Engineer: What surface does this binder cover?

Analyst: It covers one face of a helix, where alanines and a leucine lie among basic side chains, along with the neighbouring strands and loops. The target is a bacterial dinitrogenase iron-molybdenum cofactor biosynthesis domain-containing protein.

Engineer: The target sequence is: MAYGKALAARDRLRAYIEEAVATRGGGRVNQHFGHAREFQIYRASPEGITFMGLRRLEDAYCKDGEGEANILESIIAALQGIDLVLIAKIGDAPKGKLEGAGFNVSDEYAHDYIETAISDYYARRFGAAPRALSA

The starting design, an 81-residue minibinder, is: SEFIRRYLETSERDLRAYQRYKARLEREGSPVAQMKAGRIAYILPIKKELMELLRSTSDPETQAETIDVLEEVRRELAKSA

A model of the two together, with the target as the first chain:
């Protein structure tokens, strides 16, 4: 079974997502990108979902009802290394900028429980959910 | 073979370098450093497993496949440098 071991390791190498979740509390994906002042960071992998910590922002993207281009660049830098951004809502301009910087961005899980959103996105991408018992 | 032995020696040095880098990132403690350290912590066990597989097999197809995955590991780790 030595043949299968290298392939299994490659699957584990390829099958992890590091994601930033905008939340206002209650364990839900319920914060809008423009109002977010922090993101909860998770890693989903075949071994489960792991909370990695928080990324706090000095300023929210939207000030006085308008998005700030220099703040958006600061947020992109603060999210360096993240694969996926989960938020309740995001405008087209900041979404396009994040996608252009290499992030996947999803608002399809608005108000869902964070673990449910992470598991569903992961399963759609990799064909199986993260292992729940390791969480 | 001599190629496999030298490849493993290089891989071992690289492994130790990332272990030291991970320790530095953990001491720094910034959010970005914590993310990089966590990614390295996820990937290094995979690298060790592949190195042990490469060390323990004599099958040329398994050796070639394992090296291909180890090169993918190297590229993935470089994203965290």
């Amino acid at each position: 079974m030595a043949y299968g071991k290298a392939l299994a390791a490659r699957d584990r190498l390829r099958a992890y997502i590091e994601e930033a979740v905008a939340t206002r509390g209650g364990g839900r994906v319920n914060q809008h990108f423009g109002h977010a002042r922090e993101f909860q960071i998770y890693r989903a992998s075949p071994e489960g979902i792991t909370f990695m910590g928080l990324r706090r922002l000095e300023d929210a993207y939207c000030k006085d009802g308008e998005g700030e281009a220099n703040i958006l660049e600061s947020i992109i830098a603060a999210l360096q290394g993240i694969d996926l951004v989960l938020i309740a809502k995001i405008g087209d301009a900041p979404k396009g900028k994040l996608e252009g910087a290499g992030f996947n961005v999803s608002d399809e899980y608005a108000h869902d429980y964070i673990e449910t959103a992470i598991s569903d996105y992961y399963a759609r991408r990799f064909g199986a959910a993260p292992r729940a018992l390791s969480a | 073979s001599e190629f496999i032995r030298r490849y493993l020696e290089t891989s071992e040095r690289d492994l130790r370098a990332y272990q030291r880098y991970k320790a530095r990132l953990e001491r720094e403690g910034s959010p970005v450093a914590q993310m990089k350290a966590g990614r390295i912590a996820y990937i290094l066990p995979i690298k060790k497993e592949l190195m042990e597989l490469l060390r323990s097999t004599s099958d040329p197809e398994t050796q070639a496949e394992t090296i291909d995955v180890l090169e993918e590991v190297r590229r993935e780790l470089a994203k965290s440098a």

How do they fit together?

Analyst: The structures and binding effects are all computed, so experiments might disagree. Binder helices 2 and 3 form the interface. Their I43, I46, L50, V69 and V73 cover target A6, A9 and L13, while binder E49 and E72 form salt bridges with target R12 and R14. Binder M35, R39 and Y42 reach the strands and loops.

Engineer: Does binding get worse or better with E26I?

Analyst: Most likely neither. Position 26 is in binder helix 1, and neither glutamate nor isoleucine makes lasting contact with the target, which may be why the charge matters little. The starting design remains the incumbent.

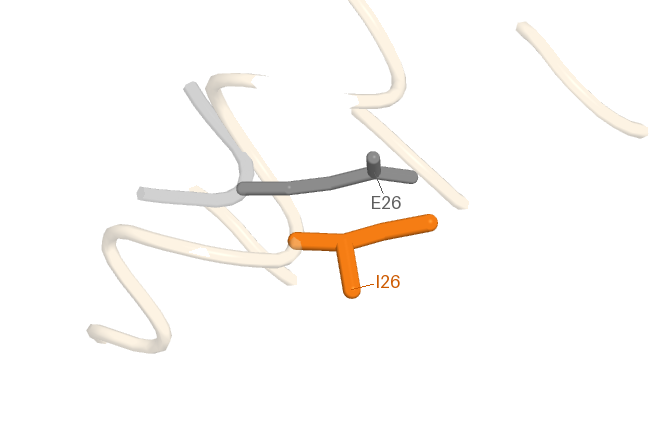
The E26I site has no target residue near enough to draw; close-ups show the old side chain in gray, the new one in orange and target residues in blue. Only one of the repeated predictions is pictured each time, with dashes for its possible hydrogen bonds; the text goes by what most predictions agree on, which may be fewer bonds.

Engineer: Does I43P/E72Q reduce the binder's hold on the target?

Analyst: Yes, the predicted hold is greatly reduced. In the incumbent, I43 in helix 2 rests on target L13, and E72 in helix 3 lies against target R10 and L13 while pairing with R14. The variant cannot be placed reliably, so its contacts are unknown. Proline may disrupt the helix and glutamine lacks the charge for a salt bridge, but their effects are not separable here.

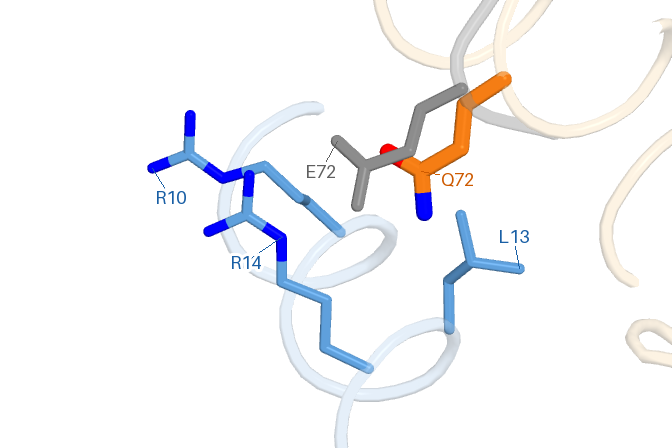
E72Q is shown near target R10, L13 and R14, with the variant laid onto the earlier design's pose.

Engineer: Can D14E/E76S out-bind the incumbent?

Analyst: Yes, it is predicted to. Binder position 14, in helix 1, has no stable target contact either way. In helix 3, E76 lies against target L13 and Y16 and hydrogen-bonds to Y16, whereas serine only grazes L13. Binder Y42 also trades contact with target R43 for E47. These contacts do not readily explain the gain, and neither mutation can take sole credit. Both carry forward in the new incumbent.

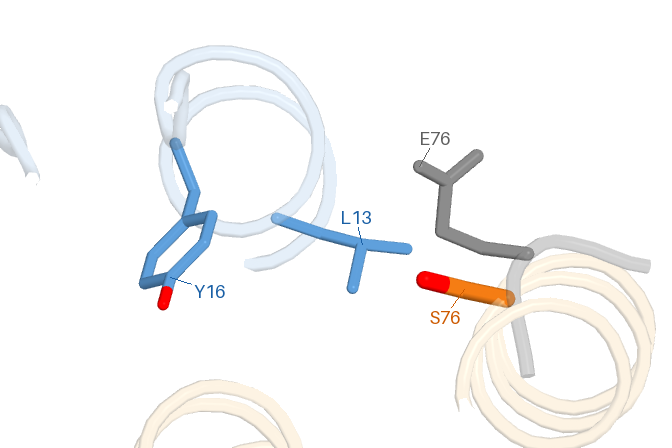
E76S is shown with target L13 and Y16.

Engineer: Is binding worse or better with Y21L/M35W?

Analyst: Worse, most likely. Binder position 21, in helix 1, stays off the interface. The incumbent's M35, in helix 2, sits against target E18, I41 and R55. Tryptophan hydrogen-bonds to E18 and touches R55 and G81 but leaves I41, and binder Y42 loses target E47. A large ring may suit this charged patch poorly, though Y21L could also contribute.

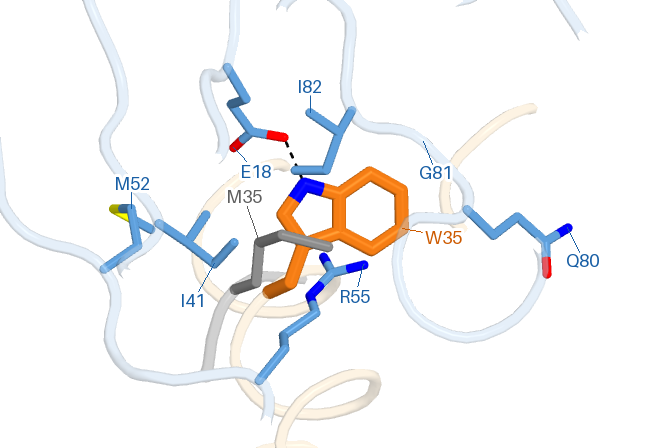
M35W is shown among target residues including E18, I41, R55 and G81.

Engineer: Does Q34F/E72L loosen the binder's hold?

Analyst: Yes, the modelled hold is reduced. In helix 2, Q34 only brushes target M52, while phenylalanine settles against M52 and R55. Leucine at binder position 72 keeps target R10 but gives up L13 and the salt bridge to R14, and binder Y42 loses target E47. The lost charge pair plausibly outweighs the added packing, although the mutations come together.

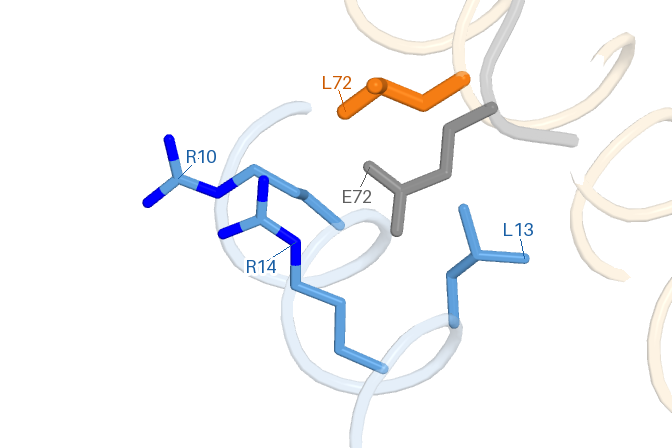
E72L is shown with target R10, L13 and R14.

Engineer: Can E72N alone out-bind the incumbent?

Analyst: No, it is predicted to fall far short. Asparagine is shorter than glutamate and neutral, and it only skims target L13 and R14, without the salt bridge or the packing against R10. Binder M35 also loses target R55, and binder Y42 loses target E47. This single mutation suggests that reach and negative charge matter beside these arginines.

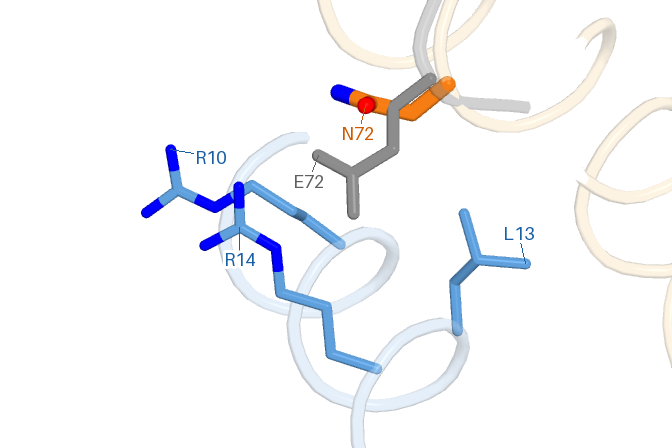
E72N is shown beside target R10, L13 and R14.

Engineer: Does P31L/Y42V make binding worse or better?

Analyst: Worse, most likely. Both are in helix 2. Binder Y42 hydrogen-bonds to the backbone of target R12 and lies against R12, Y16, S45 and E47, whereas valine scarcely reaches target R43. Leucine at 31 turns a glancing contact with target L54 into packing across G53, L54 and R55. Binder R39 shifts from target Y16 to E18, and binder M35 loses target R55. The leucine's contacts apparently cannot replace what the tyrosine ring and hydroxyl supply, though neither mutation is isolated.

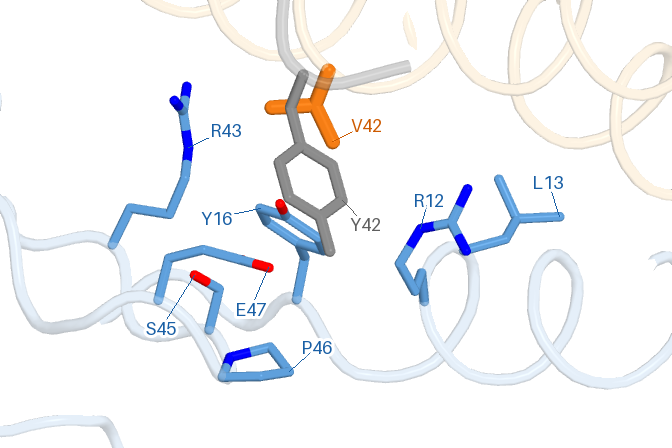
Y42V is shown among target residues including R12, Y16, R43, S45 and E47.

Engineer: Does M35Y/L53V weaken the hold on the target?

Analyst: Yes, the computed hold is much weaker. Tyrosine at 35 touches target E18 and G81 but abandons I41 and R55. Farther along helix 2, L53 covers target K5 and A6, while valine meets A2 and K5. Binder T62 also gains target A2, and binder Y42 moves from target E47 to R43. Bulk at 35 is again a suspect, but L53V may share the blame.

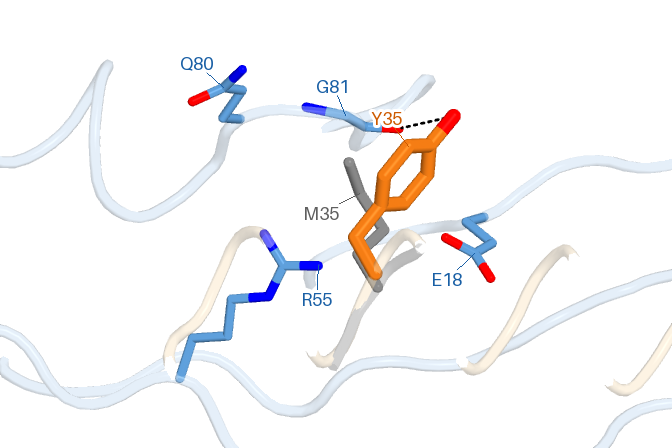
M35Y is shown near target E18, R55, Q80 and G81, with the old binder laid onto the new pose.

Engineer: Can L50F bind more tightly than the incumbent?

Analyst: No, it is expected to fall well short. L50 in helix 2 fits against target A6 and A9. Phenylalanine keeps both and adds K5, but binder L53 loses target K5 and A6. Binder P31 and T62 pick up target R55 and A2 respectively, and binder Y42 swaps target E47 for R43. The ring probably crowds a place where the helices approach closely over small alanines.

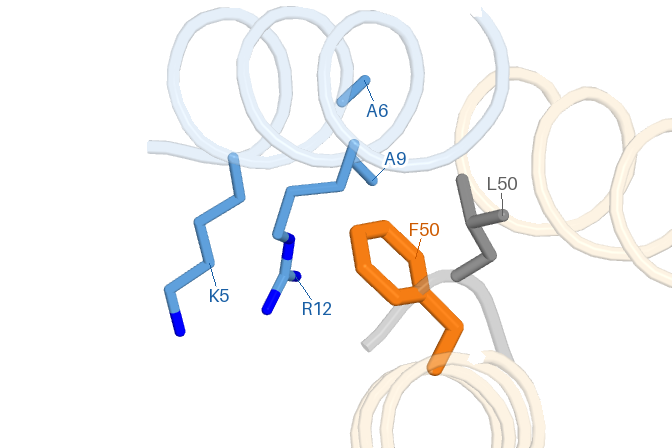
L50F is shown with target K5, A6, A9 and R12.

Engineer: Does binding get worse or better with M35S?

Analyst: Better, most likely. Methionine's packing against target E18, I41 and R55 gives way to hydrogen bonds from serine to E18 and R55. A small hydroxyl group seems to suit these charged neighbours better than a long nonpolar chain. M35S joins D14E/E76S in the incumbent.

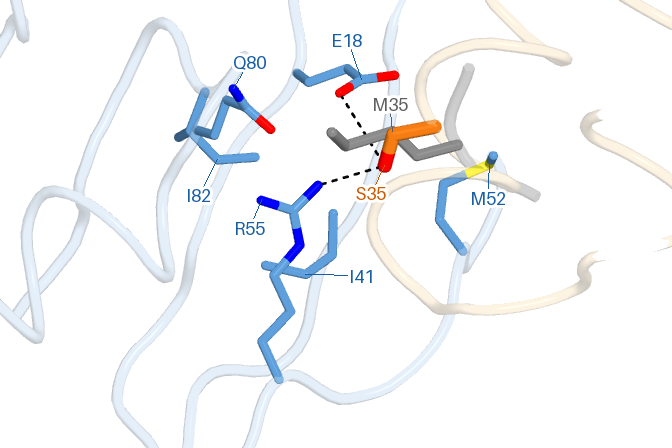
M35S is shown among target residues including E18, I41 and R55.

Engineer: Does L50I reduce the binder's hold?

Analyst: Yes, the predicted hold drops sharply. Leucine touches target A6 and A9, whereas isoleucine touches A6 and R10, and the binder shifts on the target. Binder R39 loses a backbone hydrogen bond with target Y16, while binder Y42 and E72 lose target E47 and L13 respectively. Isoleucine is the same size as leucine but branches nearer the backbone, so shape appears to matter here.

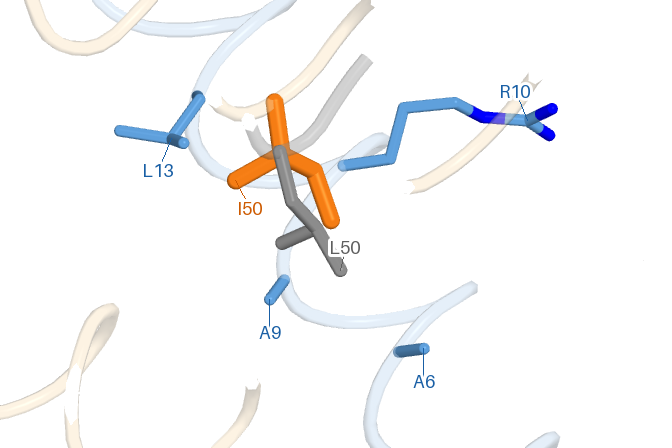
L50I is shown near target A6, A9, R10 and L13, with the old binder laid onto the new pose.

Engineer: Can R39F/E49M out-bind the incumbent?

Analyst: No, the prediction is roughly a tie. Both sit in helix 2. Phenylalanine at 39 retains the packing and backbone hydrogen bond with target Y16, but loses arginine's bond to the backbone of target G81. Methionine at 49 exchanges the salt bridge to target R12 for faint contact with K5 and A9, and binder I46 loses target L13. Those interactions look dispensable, unless the mutations offset each other. The incumbent stays.

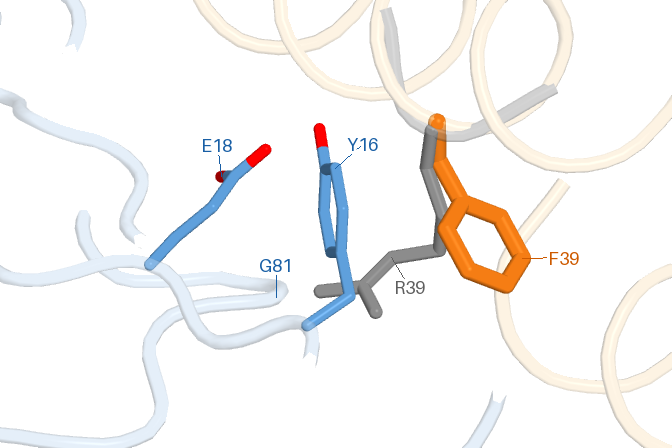
R39F is shown with target Y16, E18 and G81.

Engineer: Is binding worse or better with L53A?

Analyst: Most likely neither. Alanine gives up leucine's contacts with target K5 and A6. Binder R39 gains a hydrogen bond to the backbone of target Y16, and binder Y42 loses target E47. Packing at this end of helix 2 seems to add little, or the new bond compensates. The mutation is not kept.

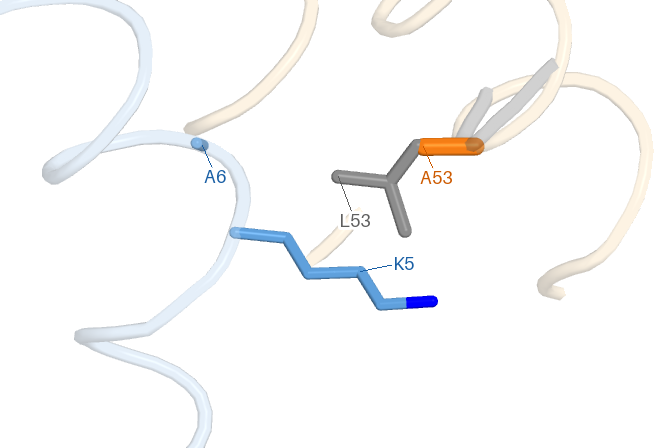
L53A is shown with target K5 and A6.

Engineer: Does S35V loosen the hold on the target?

Analyst: Yes, the modelled hold is far weaker. Valine cannot form serine's side-chain hydrogen bonds to target E18 and R55, and it only grazes those two, I41 and M52. It offers neither serine's polarity nor methionine's packing, which suggests that being compact is not enough.

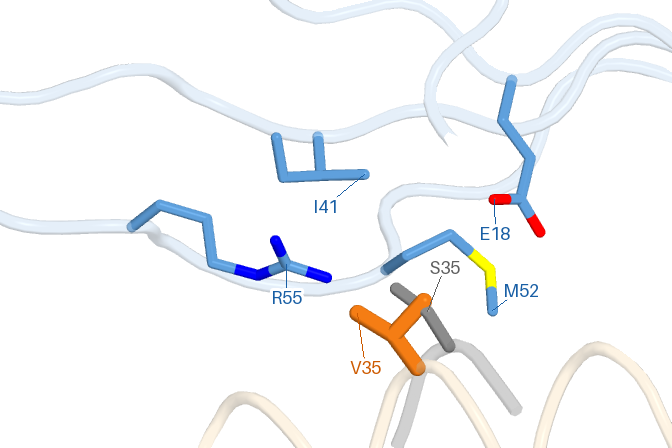
S35V is shown with target E18, I41, M52 and R55.

Engineer: Can S35Q/K47M out-bind the incumbent?

Analyst: No, it is predicted to fall short. Glutamine keeps the hydrogen bonds to target E18 and R55, adds packing against E18 and bonds to the backbone of G81. Binder position 47, in helix 2, has no lasting target contact before or after. The contacts do not explain the loss. Ordering a longer, flexible side chain may have a cost, or K47M may affect the binder itself.

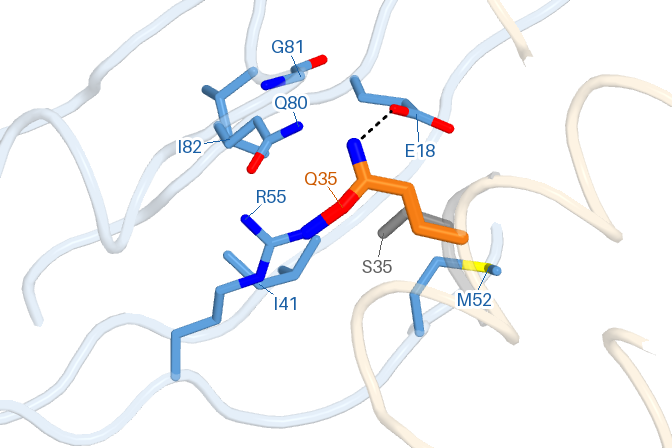
S35Q is shown among target residues including E18, R55 and G81.

Engineer: Does R39H make binding worse or better?

Analyst: Most likely neither, so the incumbent stands. Histidine loses the bond to the backbone of target G81 but keeps the packing and backbone hydrogen bond with Y16. As with phenylalanine, preserving contact with that tyrosine seems to be sufficient.

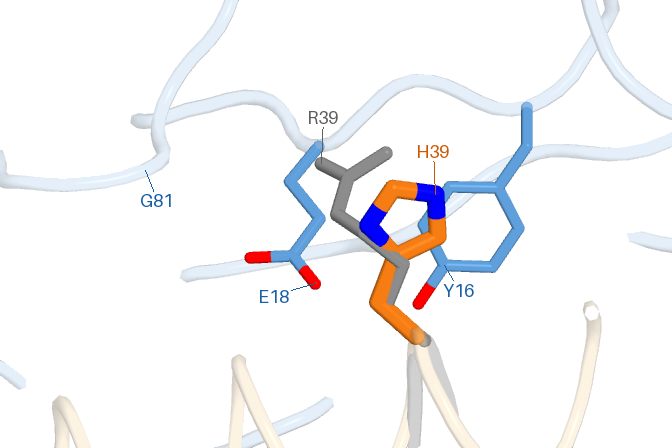
R39H is shown beside target Y16, E18 and G81.

Engineer: Which design is best overall?

Analyst: The one carrying D14E/M35S/E76S. It is predicted to bind far better than the start, and its interface is modelled with confidence. Its sequence is: SEFIRRYLETSERELRAYQRYKARLEREGSPVAQSKAGRIAYILPIKKELMELLRSTSDPETQAETIDVLEEVRRSLAKSA

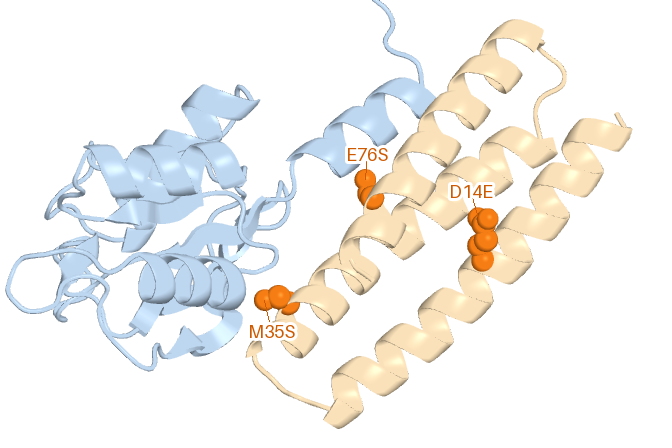
The whole final complex is shown with the target in pale blue, the binder in pale orange and the side chains that differ from the start as orange spheres.

Engineer: What does this target want from a binder?

Analyst: The predictions favor a small hydrogen-bonding serine at binder position 35 for target E18 and R55, leucine at 50 over target A6 and A9, and glutamate at 72 to pair with target R14. Single mutations support all three. Paired mutations argue less directly for tyrosine at 42 against target R12 and Y16, isoleucine at 43 on target L13, and keeping D14E/E76S together. Binder I46, V69 and V73 complete the nonpolar face but are untested.

Position 39 accepts rings that keep contact with target Y16, 53 accepts alanine, and 49 accepts methionine, at least alongside R39F. The predictions disfavor valine and probably large aromatics at 35, phenylalanine or isoleucine at 50, neutral replacements at 72, and probably proline in the middle of helix 2. On this surface, additional contacts alone do not ensure better predicted binding.